# Fitting a helical minibinder to a basic patch on a UPF0235 protein

One arginine on a strand of UPF0235 protein E2A64_00925, from Hyphomicrobiales, meets acidic side chains from two helices of the starting design, a 91-residue minibinder. Around it lie more arginines, a lysine and a loop bearing an asparagine. All structures and binding effects here are computational predictions, with no experimental measurements behind them.

Target sequence: MTRLEGRIRFEVRLTPNAGRDEVSGLGEDADGKPHLKIRVTAIPEKGKANKALIALLSKSLRVPKGAIAIVSGETNRVKTLEIEGQPAEIETALNELVAG

Starting binder: SEERLKEVLEEMLQRAEDFIRKNMPELSTDKIEKMIEKGRRLRVRSFRELKNKFENVMDDFIDKEIKDPKEARPLNILVDKLTDEAKRRLQ

Here is the predicted structure of the unmutated complex.
Amino acid sequence: MTRLEGRIRFEVRLTPNAGRDEVSGLGEDADGKPHLKIRVTAIPEKGKANKALIALLSKSLRVPKGAIAIVSGETNRVKTLEIEGQPAEIETALNELVAG
Amino acid sequence: SEERLKEVLEEMLQRAEDFIRKNMPELSTDKIEKMIEKGRRLRVRSFRELKNKFENVMDDFIDKEIKDPKEARPLNILVDKLTDEAKRRLQ
Repeated sequence: MTRLEGRIRFEVRLTPNAGRDEVSGLGEDADGKPHLKIRVTAIPEKGKANKALIALLSKSLRVPKGAIAIVSGETNRVKTLEIEGQPAEIETALNELVAG
Repeated sequence: SEERLKEVLEEMLQRAEDFIRKNMPELSTDKIEKMIEKGRRLRVRSFRELKNKFENVMDDFIDKEIKDPKEARPLNILVDKLTDEAKRRLQ
């Protein structure tokens, strides 16, 4: 998780075509870099999975959809997201979400 | 306990292997066995780790080996079912 001025940046691993929409918790890539794991029922076509990802995070973190952007990896499972807003508040919400 | 978590993980891996062999017989036996061995090497110290690491192994396998989303979806559903069952068994 990276704090920037007026926003926070973090990585997500998205599983499309899942049985349910869910924030699954923290995971790591092969290099030990952390990411937030997310499952959505949407198929991985025509941006449907990305829209579902944004909708799920908006609901889970109680932030507007417009505050959430995919800044890299739009076509990859592992994506970099940014959320506009107060970084401390968003970081607290993210930590609560992954703590369960 | 870690021993209980490992037992549950082994059962989840076995059920995934059985499902794949039954429903996707065209998939390489070697690739299936490689995925299962990777799962057996996982170190899991909590249900959260078990769920996340099992999901990663299955996601990687699906990405590499199952290109049709219609074929992948039943396996994704099984993964969700297995992790739900594991949660109930470990609580």

The binder's helix 3 lies across the target's strands, near Lys37 and that arginine, Arg39. Helix 4 follows the target loop from Asn17 to Arg20. Each candidate mutates the reference, meaning the best design so far, which is initially the starting binder.

## 1. Asn52Ser and Asn56Asp

Both helix 3 asparagines touch target Lys37, and Asn52 also hydrogen-bonds to the backbone of target Leu26. The candidate is a far better predicted binder and becomes the reference. Ser52 keeps the Leu26 bond and adds a backbone hydrogen bond with Lys37, while Asp56 forms a salt bridge to that lysine. The new charge pair probably helps, though neither mutation is tested alone.

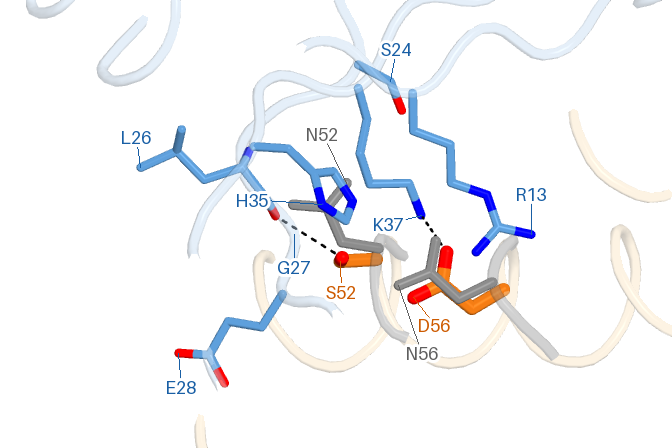
Asn52Ser and Asn56Asp near target Leu26 and Lys37, with old side chains gray, new ones orange and target residues blue. These views use one predicted model apiece and draw its polar contacts as dashes; the text counts only contacts that most of the models share.

## 2. Lys51Met and Asp59Ser

On helix 3, Lys51 pairs with target Glu22, while Asp59 bonds to target Thr15 and Arg39. This candidate is inferior by the score. Met51 finds no stable partner, and Ser59 hydrogen-bonds to target Arg13. Giving up two salt bridges is the likely cost, even though binder Glu55 picks up Arg39.

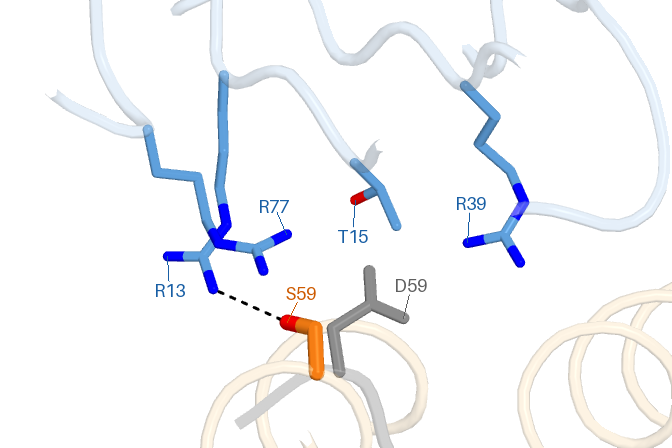
Asp59Ser with target Arg13, Thr15, Arg39 and Arg77.

## 3. Ser52Asn and Arg73Lys

Ser52 bonds to target Leu26 and Lys37. From helix 4, Arg73 hydrogen-bonds to target Asn17 and the backbones of Ala18 and Thr41. The mutations are expected to reduce affinity sharply. Asn52 misses Leu26, and Lys73 merely rests against Asn17. Lysine keeps the charge, but its single amino group probably cannot replace arginine's spread of hydrogen-bond donors.

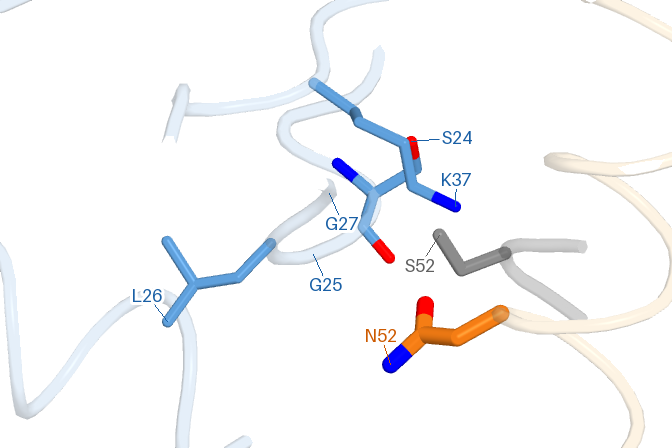
Ser52Asn beside target Ser24, Leu26 and Lys37.

## 4. Glu55Asp and Asp63Gly

On helix 3, Glu55 bonds to target Ser24 and Lys37, and Asp63 pairs with target Arg77. The changes are predicted to destabilize the complex greatly. Asp55 only grazes Lys37 and Arg39, and Gly63 has no lasting contact. Aspartate seems too short at 55, and glycine both removes a charge and tends to loosen a helix.

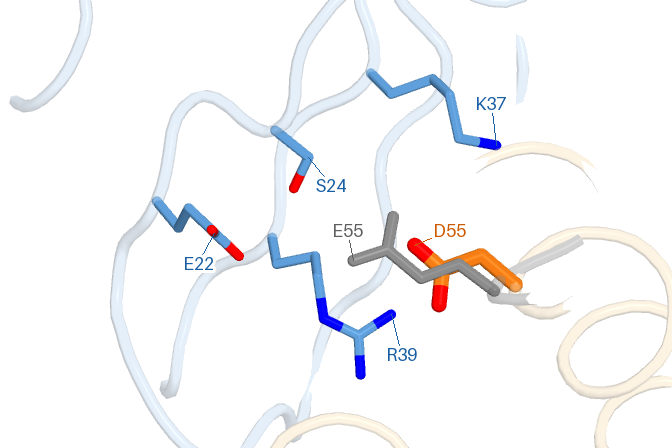
Glu55Asp among target Glu22, Ser24, Lys37 and Arg39.

## 5. Pro69Gln and Asp80Glu

On helix 4, Pro69 makes a backbone hydrogen bond with target Asn17. Asp80 bonds to target Gly19 and Arg39 but sits near the like-charged target Glu22. The result is far superior by the score, and both mutations carry forward.

Gln69 adds a hydrogen bond to Asn17 and touches target Pro44. Glu80 keeps the aspartate's bonds, lies against Gly19, Arg20 and Arg39, and is clear of Glu22. Its extra methylene may let it settle more closely onto the loop, though Gln69 could share the credit.

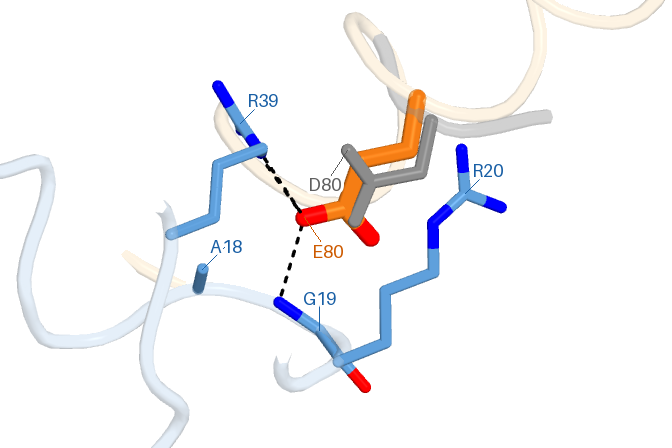
Asp80Glu beside target Gly19, Arg20 and Arg39.

## 6. Lys51Thr and Asp56Glu

Lys51 pairs with target Glu22, and Asp56 now bridges target Arg13 and Lys37. A much poorer predicted binder results. Thr51 hydrogen-bonds to Lys37, while Glu56 only brushes target Arg13, Glu28 and Asp29. The longer acid may overshoot its partners toward like charges, compounding the loss of the Glu22 pair.

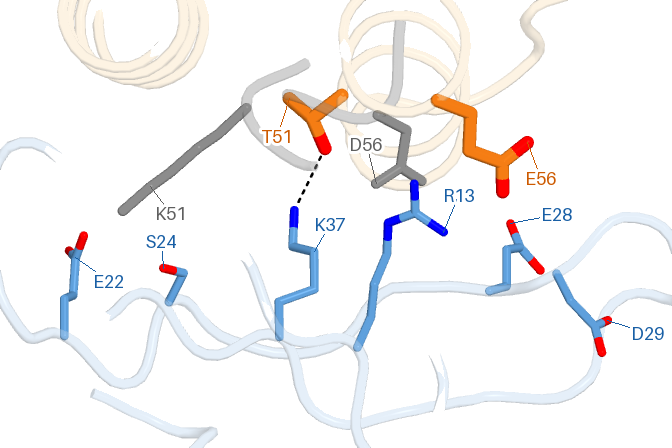
Lys51Thr and Asp56Glu with target Arg13, Glu22, Glu28, Asp29 and Lys37.

## 7. Ala72Ile and Asn76Arg

On helix 4, Ala72 scarcely reaches target Asn17. Asn76 touches target Ala18 and makes hydrogen bonds with Asn17 and Arg39. The pair is expected to enhance affinity, giving a new reference.

Ile72 leans on Asn17, and Arg76 stretches along target Thr15, Asn17 and Ala18, bonding to the Pro16 backbone. Fuller coverage of the loop apparently outweighs placing a positive charge near Arg39.

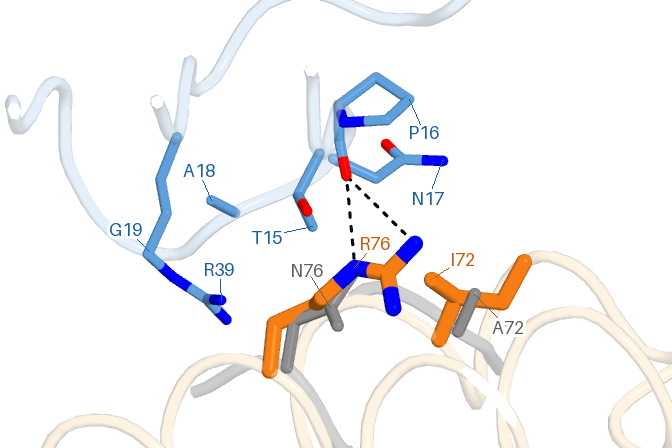
Ala72Ile and Asn76Arg along the target loop from Thr15 to Gly19, with Arg39.

## 8. Val79Arg and Glu80Arg

Val79 on helix 4 is barely in contact with target Arg39, while Glu80 forms a salt bridge to it. By the score, this candidate is far inferior. The prediction cannot place the binder reliably, so its contacts are unknown. Repulsion is plausible, with two new arginines facing target Arg20 and Arg39.

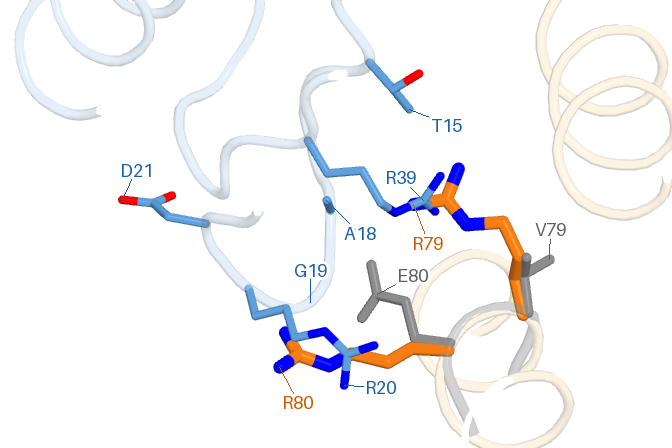
Val79Arg and Glu80Arg, laid onto the reference pose, near target Gly19, Arg20 and Arg39.

## 9. Asp59Ser and Asp60Phe

These helix 3 neighbors hold three target arginines: Asp59 pairs with Arg39, and Asp60 with Arg13 and Arg77. Predicted affinity falls steeply. Ser59 just skims target Thr15, and Phe60 settles against nothing. Neutral side chains presumably leave this positive patch short of counter-charge.

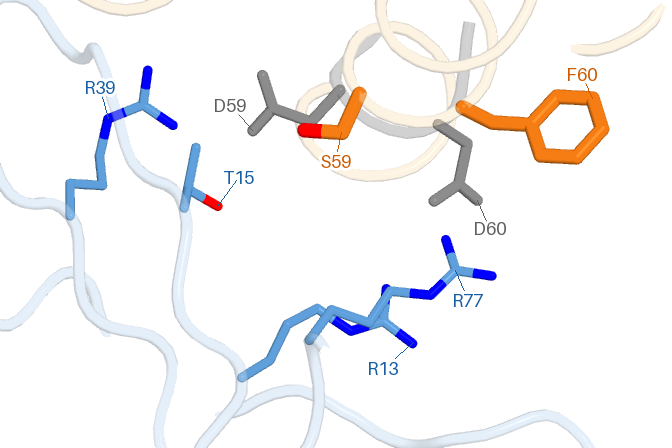
Asp59Ser and Asp60Phe facing target Arg13, Thr15, Arg39 and Arg77.

## 10. Asp59Leu and Arg73Glu

Asp59 pairs with target Arg39, and Arg73 bonds to target Asn17, Ala18 and Thr41. Together the mutations are predicted to be strongly destabilizing. No dependable pose emerges. Leucine cannot form a salt bridge and glutamate cannot donate arginine's hydrogen bonds, so both helices may lose a foothold.

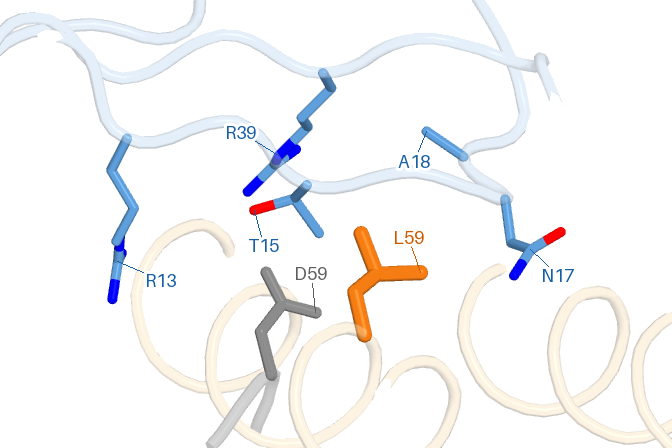
Asp59Leu near target Arg13, Thr15 and Arg39.

## 11. Glu55Gln and Asp63Leu

Glu55 and Asp63 form salt bridges with target Lys37 and Arg77, respectively. The candidate is a poorer predicted binder. Gln55 hydrogen-bonds to Lys37 and Leu63 lies against Arg77, so both partners remain in reach. That may explain why the loss is smaller than with the shorter residues of candidate 4.

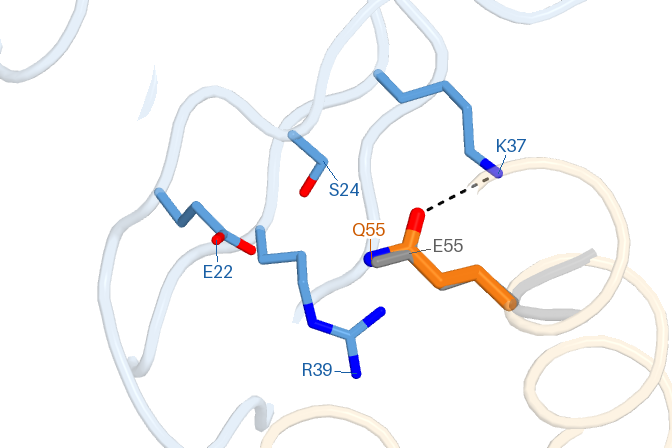
Glu55Gln with target Glu22, Ser24, Lys37 and Arg39.

## 12. Glu80Ser and Asp84Tyr

Glu80 holds target Gly19 and Arg39, and one turn along helix 4, Asp84 pairs with target Arg20. A large reduction in affinity is expected. Ser80 hardly reaches its partners, and Tyr84 makes no persistent contact. Binder Arg73, Arg76 and Ile77 also shed loop contacts, suggesting that the acids help seat the whole helix.

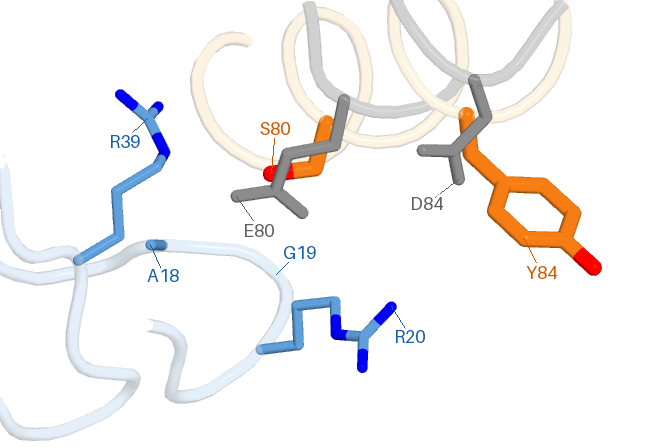
Glu80Ser and Asp84Tyr beside target Gly19, Arg20 and Arg39.

## 13. Glu55Val and Glu80Ala

Glu55 pairs with target Lys37, and Glu80 with target Arg39. This design proves far inferior by the score. Its position on the target is uncertain, but small nonpolar side chains would remove a salt bridge from each helix, which could account for the drop.

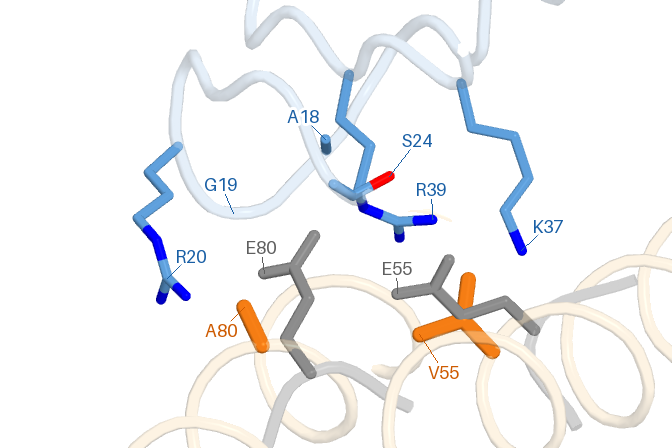
Glu55Val and Glu80Ala with target Gly19, Ser24, Lys37 and Arg39.

## 14. Asp60Val and Asp63Arg

Both aspartates pair with target Arg77, and Asp60 also reaches target Arg13. The complex is predicted to be much less stable. Val60 keeps no regular contact, Arg63 presses against the like-charged Arg77, and binder Asp59 loses target Arg39. Attraction has probably turned into repulsion at this end of helix 3.

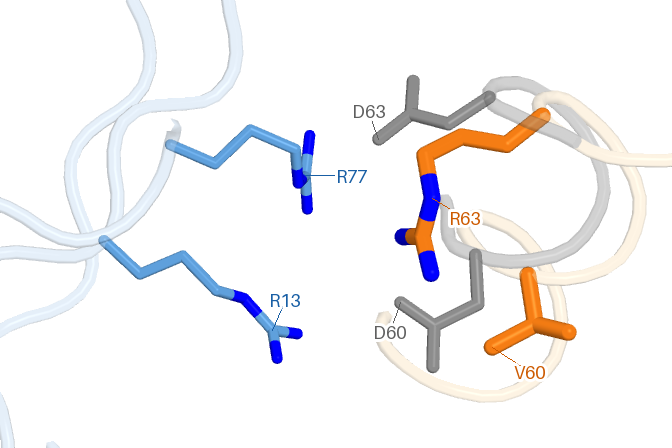
Asp60Val and Asp63Arg opposite target Arg13 and Arg77.

## 15. Ile72Thr and Val79Trp

Ile72 rests on target Asn17, while Val79 only grazes target Arg39. The mutations are expected to reduce affinity. Thr72 trades packing for a hydrogen bond to Asn17, and Trp79 adds bulk without gaining contact. Nonpolar packing may be worth more at 72, though the contacts offer no clear explanation.

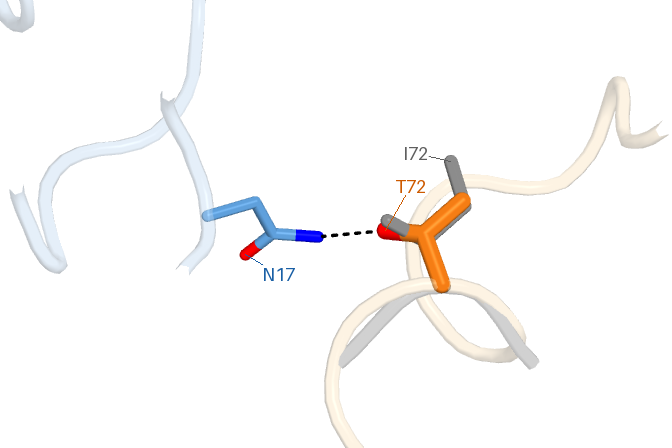
Ile72Thr next to target Asn17.

## 16. Arg48Gln and Arg76Trp

Arg48 on helix 3 bonds to the backbone of target Ala99, and Arg76 to that of target Pro16. This is a far poorer predicted binder. Gln48 is almost out of touch with Ala99. Trp76 covers target Thr15, Ala18 and Arg39 but misses the Pro16 bond. Both arginines seem useful for delivering hydrogen-bond donors to distant backbone carbonyls.

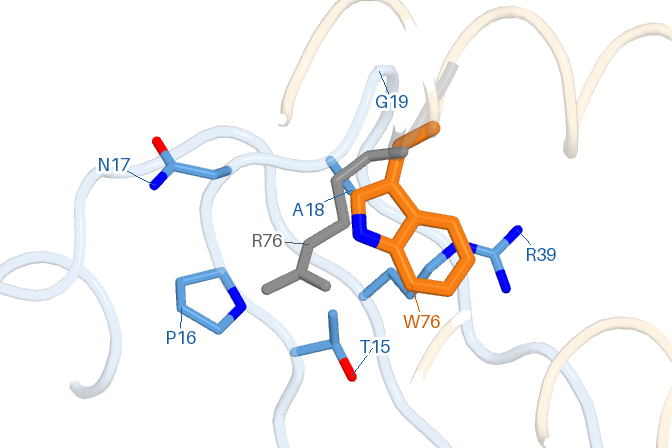
Arg76Trp against target Thr15, Pro16, Ala18 and Arg39.

## 17. Arg76His and Glu80Asp

Arg76 and Glu80 bond to the target loop's backbone at Pro16 and Gly19, respectively. The candidate is greatly inferior by the score. His76 hydrogen-bonds to target Arg39, and Asp80 pairs with both Arg20 and Arg39 but comes near target Glu22. Both backbone bonds disappear, suggesting that an extra salt bridge cannot replace a close fit to the loop.

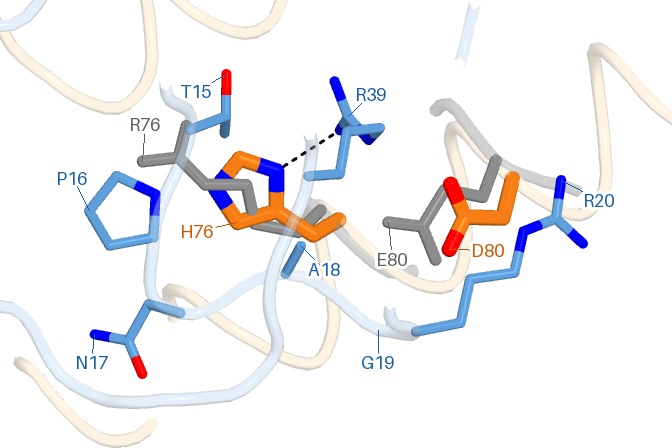
Arg76His and Glu80Asp with target Pro16, Gly19, Arg20 and Arg39.

## 18. Glu55Arg and Glu80Asp

Glu55 pairs with target Lys37 while lying near target Glu22, and Glu80 bonds to target Gly19 and Arg39. The prediction is for marked destabilization. Arg55 gains a salt bridge to Glu22 but crowds target Arg20 and Arg39, and Asp80 only touches Arg20. Position 55 apparently answers more to the surrounding positive charges than to that one acid.

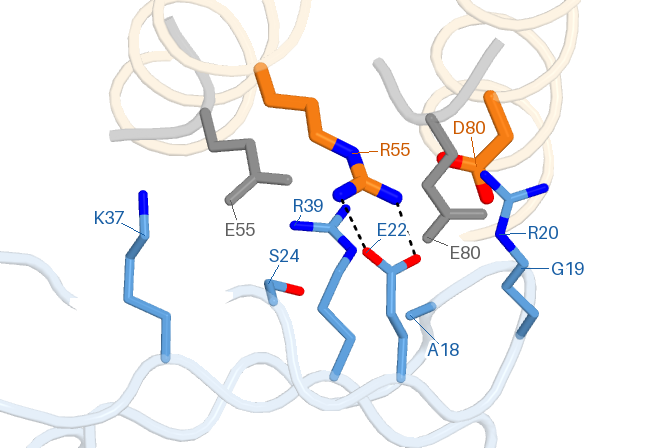
Glu55Arg and Glu80Asp among target Arg20, Glu22, Lys37 and Arg39.

## 19. Ser52Asp and Glu55Trp

Ser52 hydrogen-bonds to target Leu26 and Lys37, and Glu55 bonds to target Ser24 and Lys37. Affinity is expected to drop substantially. Asp52 makes only glancing contacts, while Trp55 lies over target Glu22, Ser24 and Arg39. Binder Arg48 and Lys51 lose hydrogen bonds too, so the bulky ring may be displacing this part of the helix.

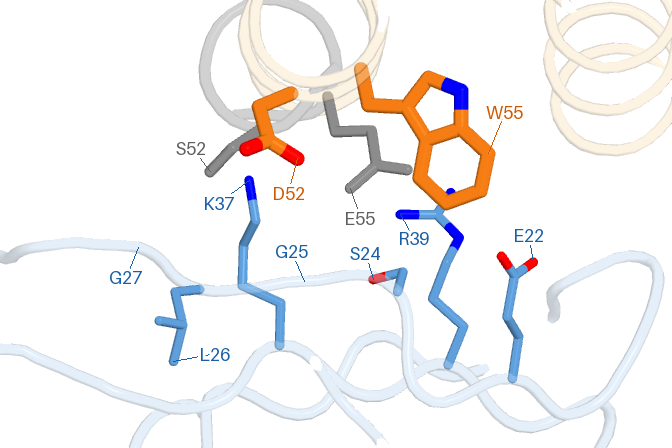
Ser52Asp and Glu55Trp with target Glu22, Ser24, Leu26, Lys37 and Arg39.

## The final design and what the target wants

Candidate 7 is the overall best, carrying Asn52Ser, Asn56Asp, Pro69Gln, Asp80Glu, Ala72Ile and Asn76Arg. It is a far better predicted binder than the start, with a confidently modelled interface.

Final binder: SEERLKEVLEEMLQRAEDFIRKNMPELSTDKIEKMIEKGRRLRVRSFRELKSKFEDVMDDFIDKEIKDQKEIRPLRILVEKLTDEAKRRLQ

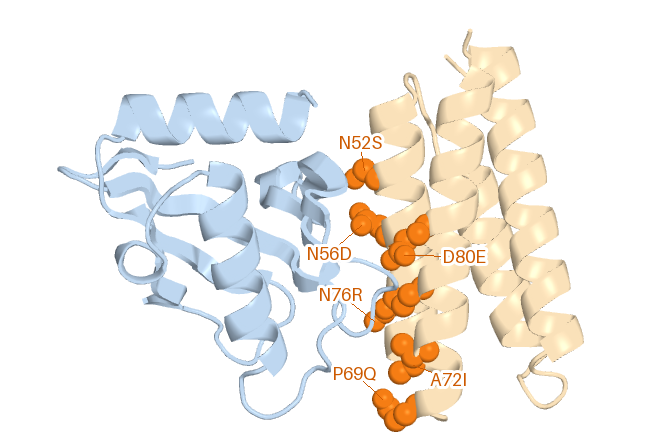
The final complex, with the target pale blue, the binder pale orange and side chains that differ from the start as orange spheres.

Because mutations came in pairs, the preferences at single positions are inferences. On helix 3, the predictions favor a row of acids: Glu55 for target Lys37, Asp56 for Arg13 and Lys37, Asp59 for Arg39, Asp60 for Arg13 and Arg77, and Asp63 for Arg77. A small, polar Ser52 fits beside target Leu26, while Lys51 meets target Glu22 and Arg48 reaches the backbone of target Ala99.

On helix 4, they favor close coverage of the target loop. Ile72 supplies nonpolar packing against Asn17, and Arg73 and Arg76 supply long hydrogen-bond donors for the backbone. Glu80 holds target Gly19 and Arg39, and Asp84 pairs with target Arg20. Gln69 arrives with a large gain but has no steady contact in the final model, so its role is less certain.

The predictions discourage neutralizing or reversing the interface acids, and no candidate that adds an aromatic side chain improves on its reference. Length appears to matter alongside charge, with glutamate favored at 55 and 80 and aspartate at 56.